# Nanobody variants against a bacterial nucleotidyltransferase

The target was a bacterial nucleotidyltransferase, possibly a single domain of the full protein. Its binding site combined helices, strands and loops, with charged and hydrophobic side chains close together. All structures and outcomes here are computed predictions, with no affinity measurements behind them.

Target sequence: MFKAEKQILKKIIGKLKKALGNGLIAVVAFGSRVRGDFTGESDFDVLIVVRERNADILNKIINIFQEFELKTNIPFSPIVKSMKTFEKEKAYQTGFFRNIESEGVPNNSCFHIRT

Starting nanobody: EVQLVESGGGLVQAGGSLRLSCAASGFTFPILFTDWYRQAPGKQRVVVASIEGDGTTSYSNSVKGRFTISRDNAKNTVYLQMNSLKPEDTAVYYCAAQEASPNGRGPLYWGQGTQVTVSS

Predicted starting complex, target first:
Amino acid sequence: MFKAEKQILKKIIGKLKKALGNGLIAVVAFGSRVRGDFTGESDFDVLIVVRERNADILNKIINIFQEFELKTNIPFSPIVKSMKTFEKEKAYQTGFFRNIESEGVPNNSCFHIRT
Amino acid sequence: EVQLVESGGGLVQAGGSLRLSCAASGFTFPILFTDWYRQAPGKQRVVVASIEGDGTTSYSNSVKGRFTISRDNAKNTVYLQMNSLKPEDTAVYYCAAQEASPNGRGPLYWGQGTQVTVSS
């Protein structure tokens, strides 16, 4: 993940915190851009864990990411999961959870990859 | 190969109904959620309805009470029943889904869209 992309993600997180408040649980960059095996055309995968996943919350998140994608030409791929769904993946040790655990770059202090 | 294919769009008069389908194929693992988006000309793509793997549904305020999202697991298909259609519902409708992938390569998959046009 390039330094400029990390700084853009920090700005996105600031807007997400403002829009969602305590409903924002975690923001984690992952995938090929974090692994270093990406092309310039690869999506920038970002996990957003929220307390409750509903259409209103989704639209707030999507609007923020679309704004920054337009400004920066970074092809963000936000993946929004409820805390409930993420806890199930953790409990079952899904491949998604294992990849977040092994390669995920947490971008706030509330995220716990292992417990 | 993972594919989502939307169908059921078309031209309908205001007050009419349409049922959209989102048929999923090539998924190896359970689908965690499916969302219906729409994008009107010159506007941003927005979520209108969502269904999670446990059956929990949600709707935007603009469609609540008129649209119903549902899922048929045997057919691997998600539906959007659209009733009391209004001209402002005119848009390209997209379904999107997330897979519970063991390889961590579960990006959001998108269909190619289906046009819905509501005439006054």

Residues are numbered sequentially along each chain, without an antibody numbering scheme. At the start, target Arg53 was surrounded by binder Phe33, Asp35, Ser50 and Glu52, from the binding loops CDR1 and CDR2. The nanobody's framework lay against the target helix carrying Leu58, Asn59 and Ile62. Each variant was a single mutation of the best nanobody so far, called the template.

## Variant 1: Thr57 to Ile

Thr57, in CDR2, had no stable contact with the target. Replacing it with isoleucine left predicted binding about the same, and the template was kept. Ile57 found no partner either, so its extra hydrophobic surface probably had nothing to cover.

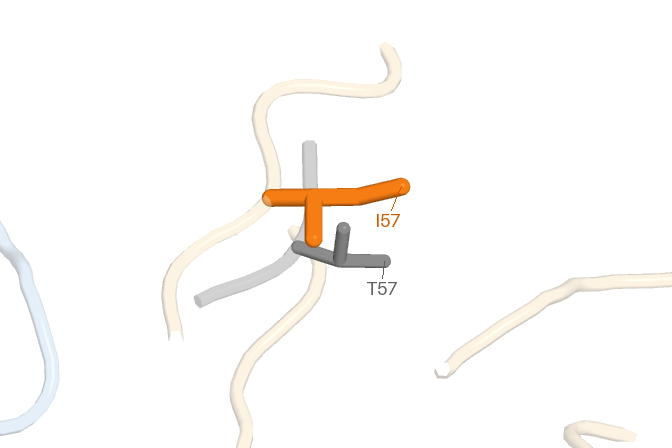
Thr57 to Ile, with the old side chain gray and the new one orange; target residues, blue in close-ups, are too distant to appear. Each close-up shows one of several predicted models, with close polar atoms joined by dashes; the description keeps to bonds found in a majority of the models.

## Variant 2: Asp54 to Arg

Asp54 of CDR2 formed a salt bridge with target Lys84. Reversing its charge with arginine was predicted to be harmless, but brought no gain and was not retained. Arg54 sat near the like charges of target Lys84 and Lys88. The contacts alone did not explain why this was tolerated.

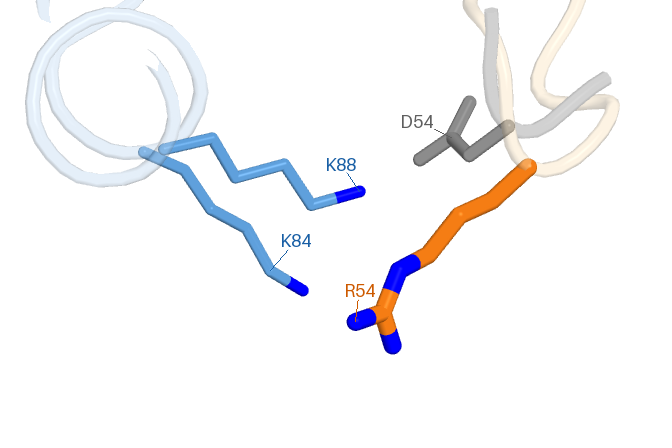
Asp54 to Arg, with target Lys84 and Lys88.

## Variant 3: Pro102 to Ser

Pro102, in the third binding loop, CDR3, only grazed target Gly95, Phe96 and Arg98. With serine there, predicted affinity hardly moved, and the template stayed. Ser102 still brushed target Gly95 and Arg98, suggesting that the rigid proline ring contributed little.

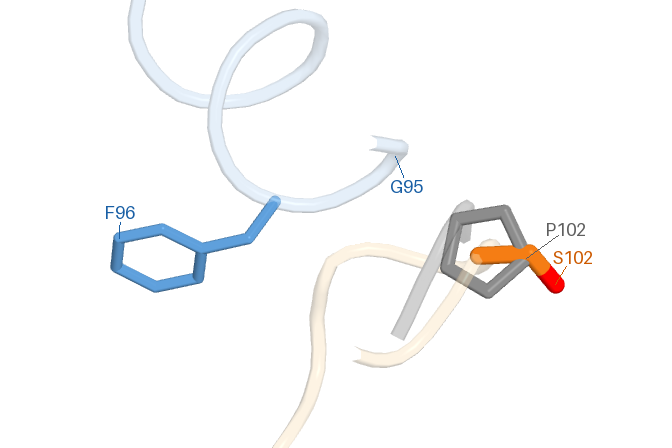
Pro102 to Ser, beside target Gly95 and Phe96.

## Variant 4: Ser50 to Lys

Ser50 in CDR2 made a hydrogen bond to target Arg53. The mutation to lysine was predicted to weaken binding greatly and was dropped. The variant could not be placed reliably on the target, so its contacts were unknown. A long, positive side chain probably fitted poorly where a small hydroxyl had met the arginine.

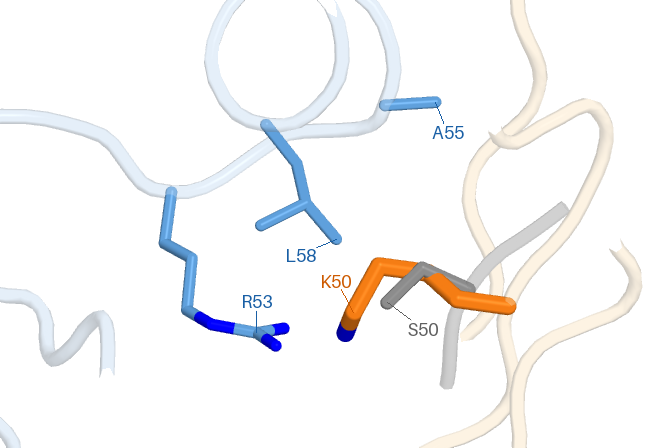
Ser50 to Lys, with target Arg53, Ala55 and Leu58.

## Variant 5: Leu32 to Tyr

Leu32 of CDR1 rested against target Thr85. The predicted effect of tyrosine was neutral, and leucine remained. Tyr32 made no lasting target contact, which suggested that the leucine's packing was worth little in this pose.

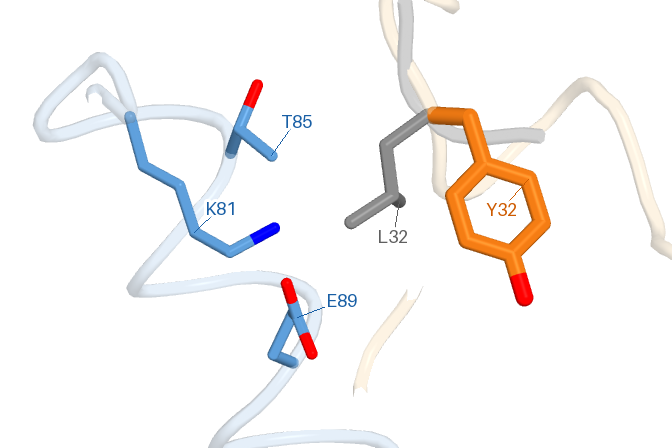
Leu32 to Tyr, with target Lys81, Thr85 and Glu89.

## Variant 6: Arg105 to Leu

Arg105 in CDR3 lay close to another positive side chain, target Arg35. With leucine in its place, predicted affinity increased sharply, and this variant became the template.

The nanobody shifted on the target, and Leu105 settled against target Phe30. Binder Gln98 now packed against target Lys81, which also gained a hydrogen bond with the backbone of binder Gly104. The benefit probably came from exchanging charge repulsion for hydrophobic contact, together with the new seating of the loop.

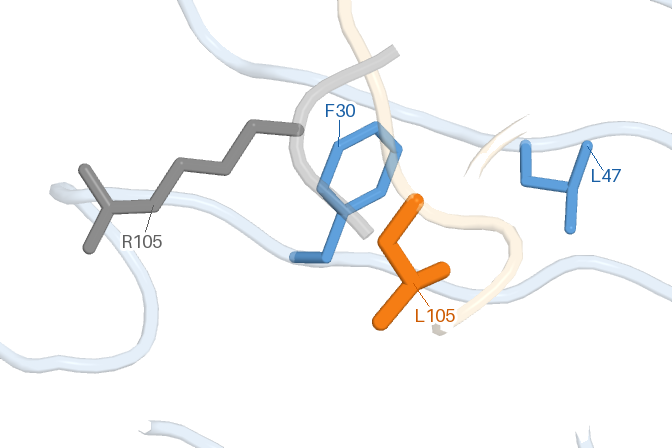
Arg105 to Leu, with the old binder laid onto the new pose and target Phe30 and Leu47 shown.

## Variant 7: Glu99 to His

Glu99 of CDR3 made only glancing contact with target Glu89. Histidine here was predicted to be very harmful and was not carried forward. His99 had no stable target partner. Binder Gln98 traded its packing against target Lys81 for a hydrogen bond, and binder Gly104 lost its backbone bond to that lysine. The glutamate may therefore have mattered by shaping the loop.

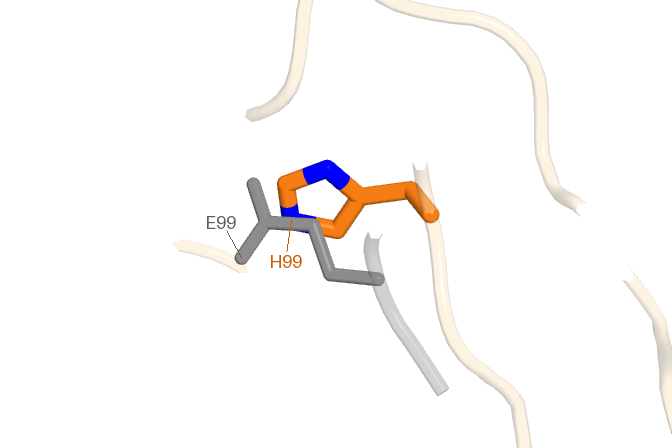
Glu99 to His, with no target residue near enough to draw.

## Variant 8: Gln98 to Asn

Gln98 in CDR3 lay against target Lys81, and asparagine offered the same amide on a chain one carbon shorter. Predicted binding was stronger, so the mutation joined Leu105 in the template. Asn98 packed against target Ile79, as binder Phe33 now did too. The shorter side chain may have let both loops fit more closely against this target strand.

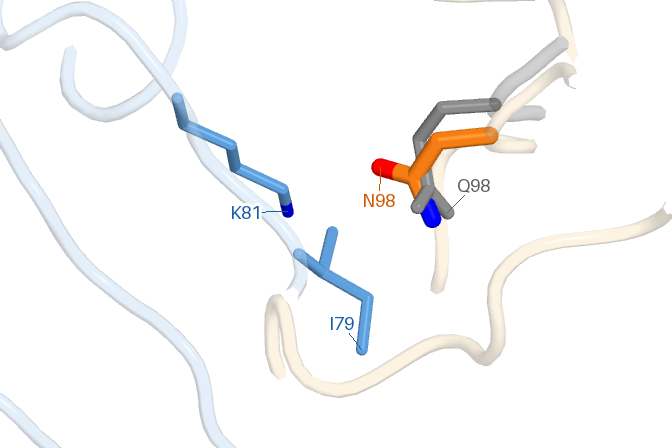
Gln98 to Asn, with target Ile79 and Lys81.

## Variant 9: Pro102 to Tyr

In this template, Pro102 lightly touched target Gln93 and Phe97. Tyrosine made no appreciable difference to predicted affinity, so proline stayed. The aromatic ring leaned on target Gln93, but covering this polar side chain apparently added little.

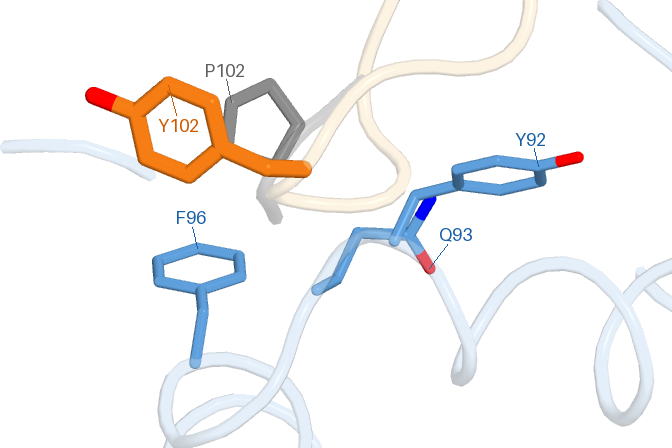
Pro102 to Tyr, near target Tyr92, Gln93 and Phe96.

## Variant 10: Leu32 to Tyr

Leu32 of CDR1 by now contacted target Lys81, Thr85 and Glu89. On this template, the predicted effect of tyrosine was negative, and leucine was kept. Tyr32 held the target's Thr85 and Glu89 but not its Lys81, and the backbone of binder Ser101 lost a hydrogen bond to target Glu89. The same mutation had been neutral earlier, so the shifted interface probably left less room for a ring.

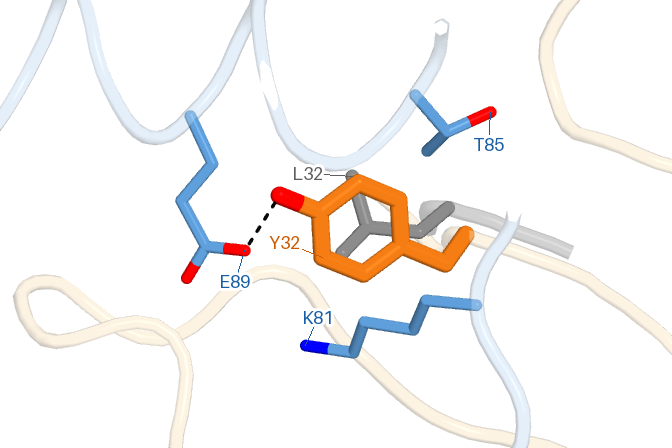
Leu32 to Tyr, alongside target Lys81, Thr85 and Glu89.

## Variant 11: Gly104 to Leu

Gly104 in CDR3 bonded to target Lys81 through its backbone. Adding a leucine side chain left predicted binding essentially level, and the template was unchanged. Leu104 preserved the hydrogen bond and reached target Phe86, Glu89, Lys90 and Gln93, while binder Pro102 packed against target Phe97. These added contacts did not explain the flat result; a cost in backbone strain may have offset them.

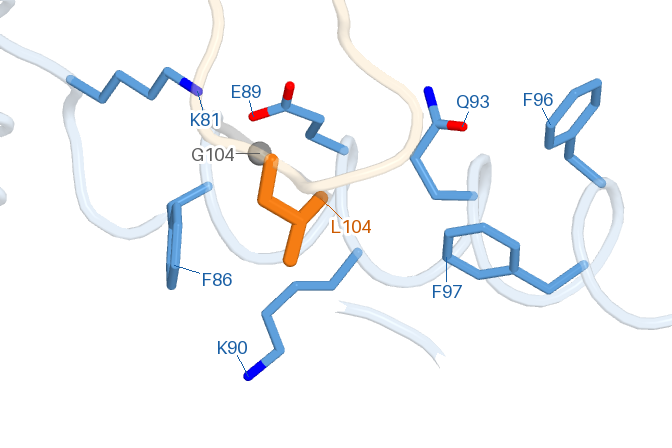
Gly104 to Leu, among target residues including Lys81, Phe86, Glu89, Lys90 and Gln93.

## Variant 12: Glu52 to Trp

Glu52 of CDR2 was hydrogen-bonded to target Thr85. Predicted affinity decreased steeply with tryptophan, and the variant was set aside. Trp52 lay against target Arg53 and Thr85, but binder Ser50 lost its bond to that arginine, and binder Phe33 and Asn98 both left target Ile79. The bulky ring seems to have made room for itself at its neighbors' expense.

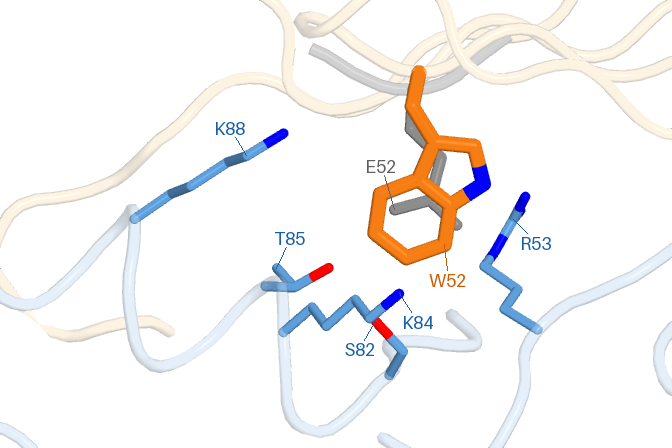
Glu52 to Trp, with target Arg53, Ser82, Lys84, Thr85 and Lys88.

## Variant 13: Leu108 to Trp

Leu108 in CDR3 skimmed target Ser77, Pro78 and Ile79. Enlarging it to tryptophan was predicted to weaken binding substantially, so leucine remained. Trp108 packed against target Ile79, while binder Phe33 and Asn98 lost their contacts with it. The large ring probably acted as a wedge, holding those residues off the strand.

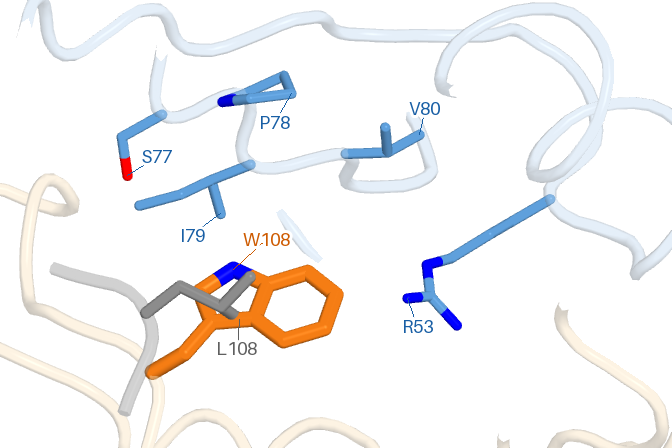
Leu108 to Trp, with target Arg53 and Ser77 through Val80.

## Variant 14: Leu105 to Lys

Leu105 of CDR3 sat against target Phe30 and Leu47. With lysine, predicted binding was much weaker, and the template was retained. Lys105 had no steady partner, and the pose moved. The backbone bonds from binder Ser101 and Gly104 to target Glu89 and Lys81 disappeared.

New interactions formed: a salt bridge from binder Glu52 to target Arg53, a hydrogen bond from binder Asn98 to target Lys81, and another between the backbones of binder Ser101 and target Gly95. They evidently did not compensate. Like the original arginine, lysine was probably too costly to bury against the hydrophobic patch.

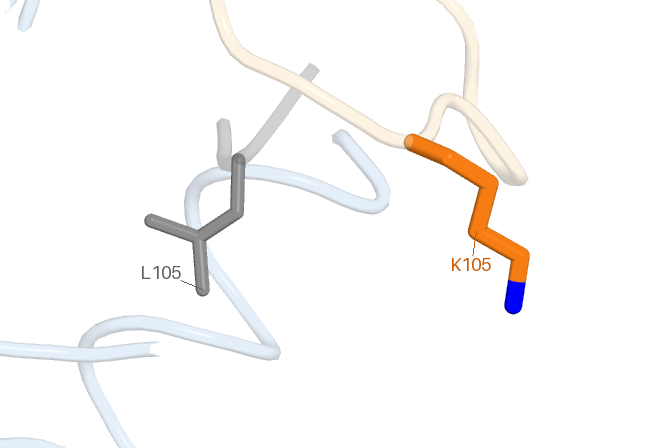
Leu105 to Lys, with the old binder laid onto the new pose and no target residue near enough to draw.

## Variant 15: Phe33 to Glu

Phe33 in CDR1 contacted both Arg53 and Ile79 of the target. The predicted effect of glutamate was strongly negative, and it was not adopted. Glu33 still touched target Arg53 and formed a salt bridge with target Lys81, but came near the like charge of target Glu89. Binder Ser101 and Gly104 lost their backbone bonds to the target. The new ion pair probably could not repay those losses and the missing contact with target Ile79.

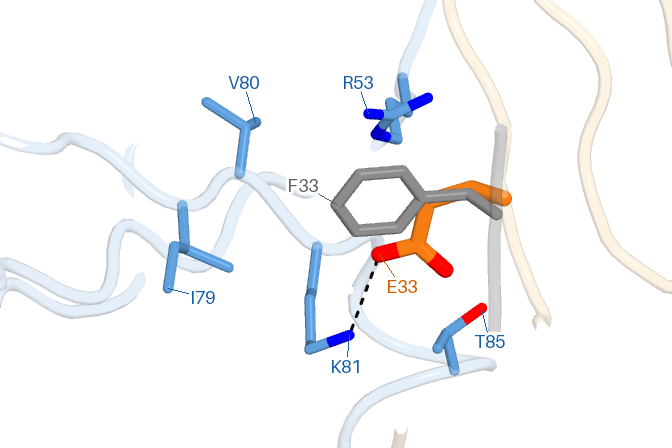
Phe33 to Glu, with target Arg53, Ile79, Val80, Lys81 and Thr85.

## Variant 16: Glu52 to Tyr

Glu52, the CDR2 hydrogen-bond partner of target Thr85, was changed to tyrosine. Predicted affinity decreased, and glutamate stayed. Tyr52 packed against target Arg53 and hydrogen-bonded to its side chain and backbone. As with tryptophan, however, binder Ser50 lost that arginine, and binder Phe33 and Asn98 lost target Ile79. Tyrosine's smaller size or new bonds may explain the milder penalty.

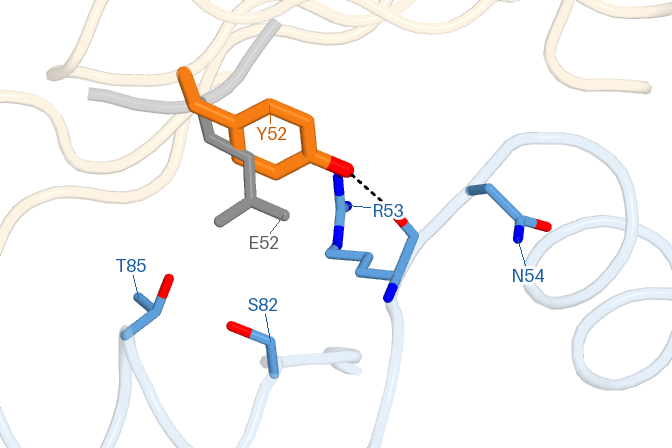
Glu52 to Tyr, with target Arg53, Asn54, Ser82 and Thr85.

## Variant 17: Pro102 to His

Pro102 of CDR3, in slight contact with target Gln93 and Phe97, was replaced by histidine. This was predicted to be neither helpful nor harmful, and the template stood. His102 rested on target Phe96, and binder Glu52 gained a hydrogen bond to target Ser82. Together with serine and tyrosine, the result pointed to a permissive position at the edge of the interface.

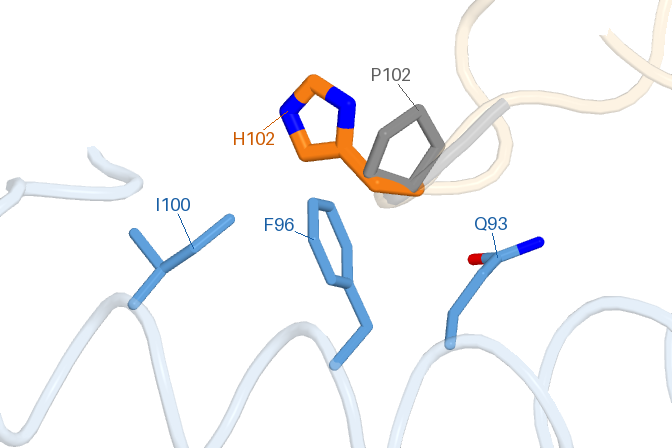
Pro102 to His, near target Gln93, Phe96 and Ile100.

## The final design

The best design carried Arg105 to Leu and Gln98 to Asn. Its predicted binding was far stronger than that of the starting nanobody, and its interface was modelled with confidence.

Final sequence: EVQLVESGGGLVQAGGSLRLSCAASGFTFPILFTDWYRQAPGKQRVVVASIEGDGTTSYSNSVKGRFTISRDNAKNTVYLQMNSLKPEDTAVYYCAANEASPNGLGPLYWGQGTQVTVSS

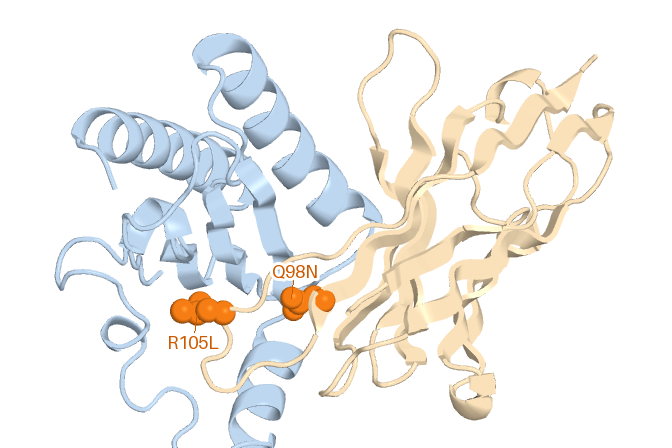
The final complex, with the target pale blue, the binder pale orange and the side chains that differ from the start as orange spheres.

## What this target wants from a binder

The predictions favored a hydrophobic side chain at binder position 105, where leucine met target Phe30 and Leu47, over either positive residue tried. At target Ile79, they favored the binder's compact Asn98 and aromatic Phe33. Around target Arg53, the preferred arrangement combined that same ring with the binder's acidic Asp35 and small, polar Ser50, while binder Glu52 bonded to target Thr85.

Binder Leu32 and the backbones of Ser101 and Gly104 engaged the target's Lys81 and Glu89, and binder Glu99 appeared to support CDR3 indirectly. Framework Tyr37 and Val47 covered target Ile62 and Leu58, although they, like binder Asp35, were never varied.

The predictions disfavored lysine at binder position 50, glutamate at 33, histidine at 99, and large aromatic rings at 52, 108 and, in the final pose, 32. Binder positions 54, 57, 102 and 104 accepted the mutations tried without benefit. Overall, the predictions favored preserving the contacts around target Arg53, Ile79 and Lys81 over adding new ones that displaced them.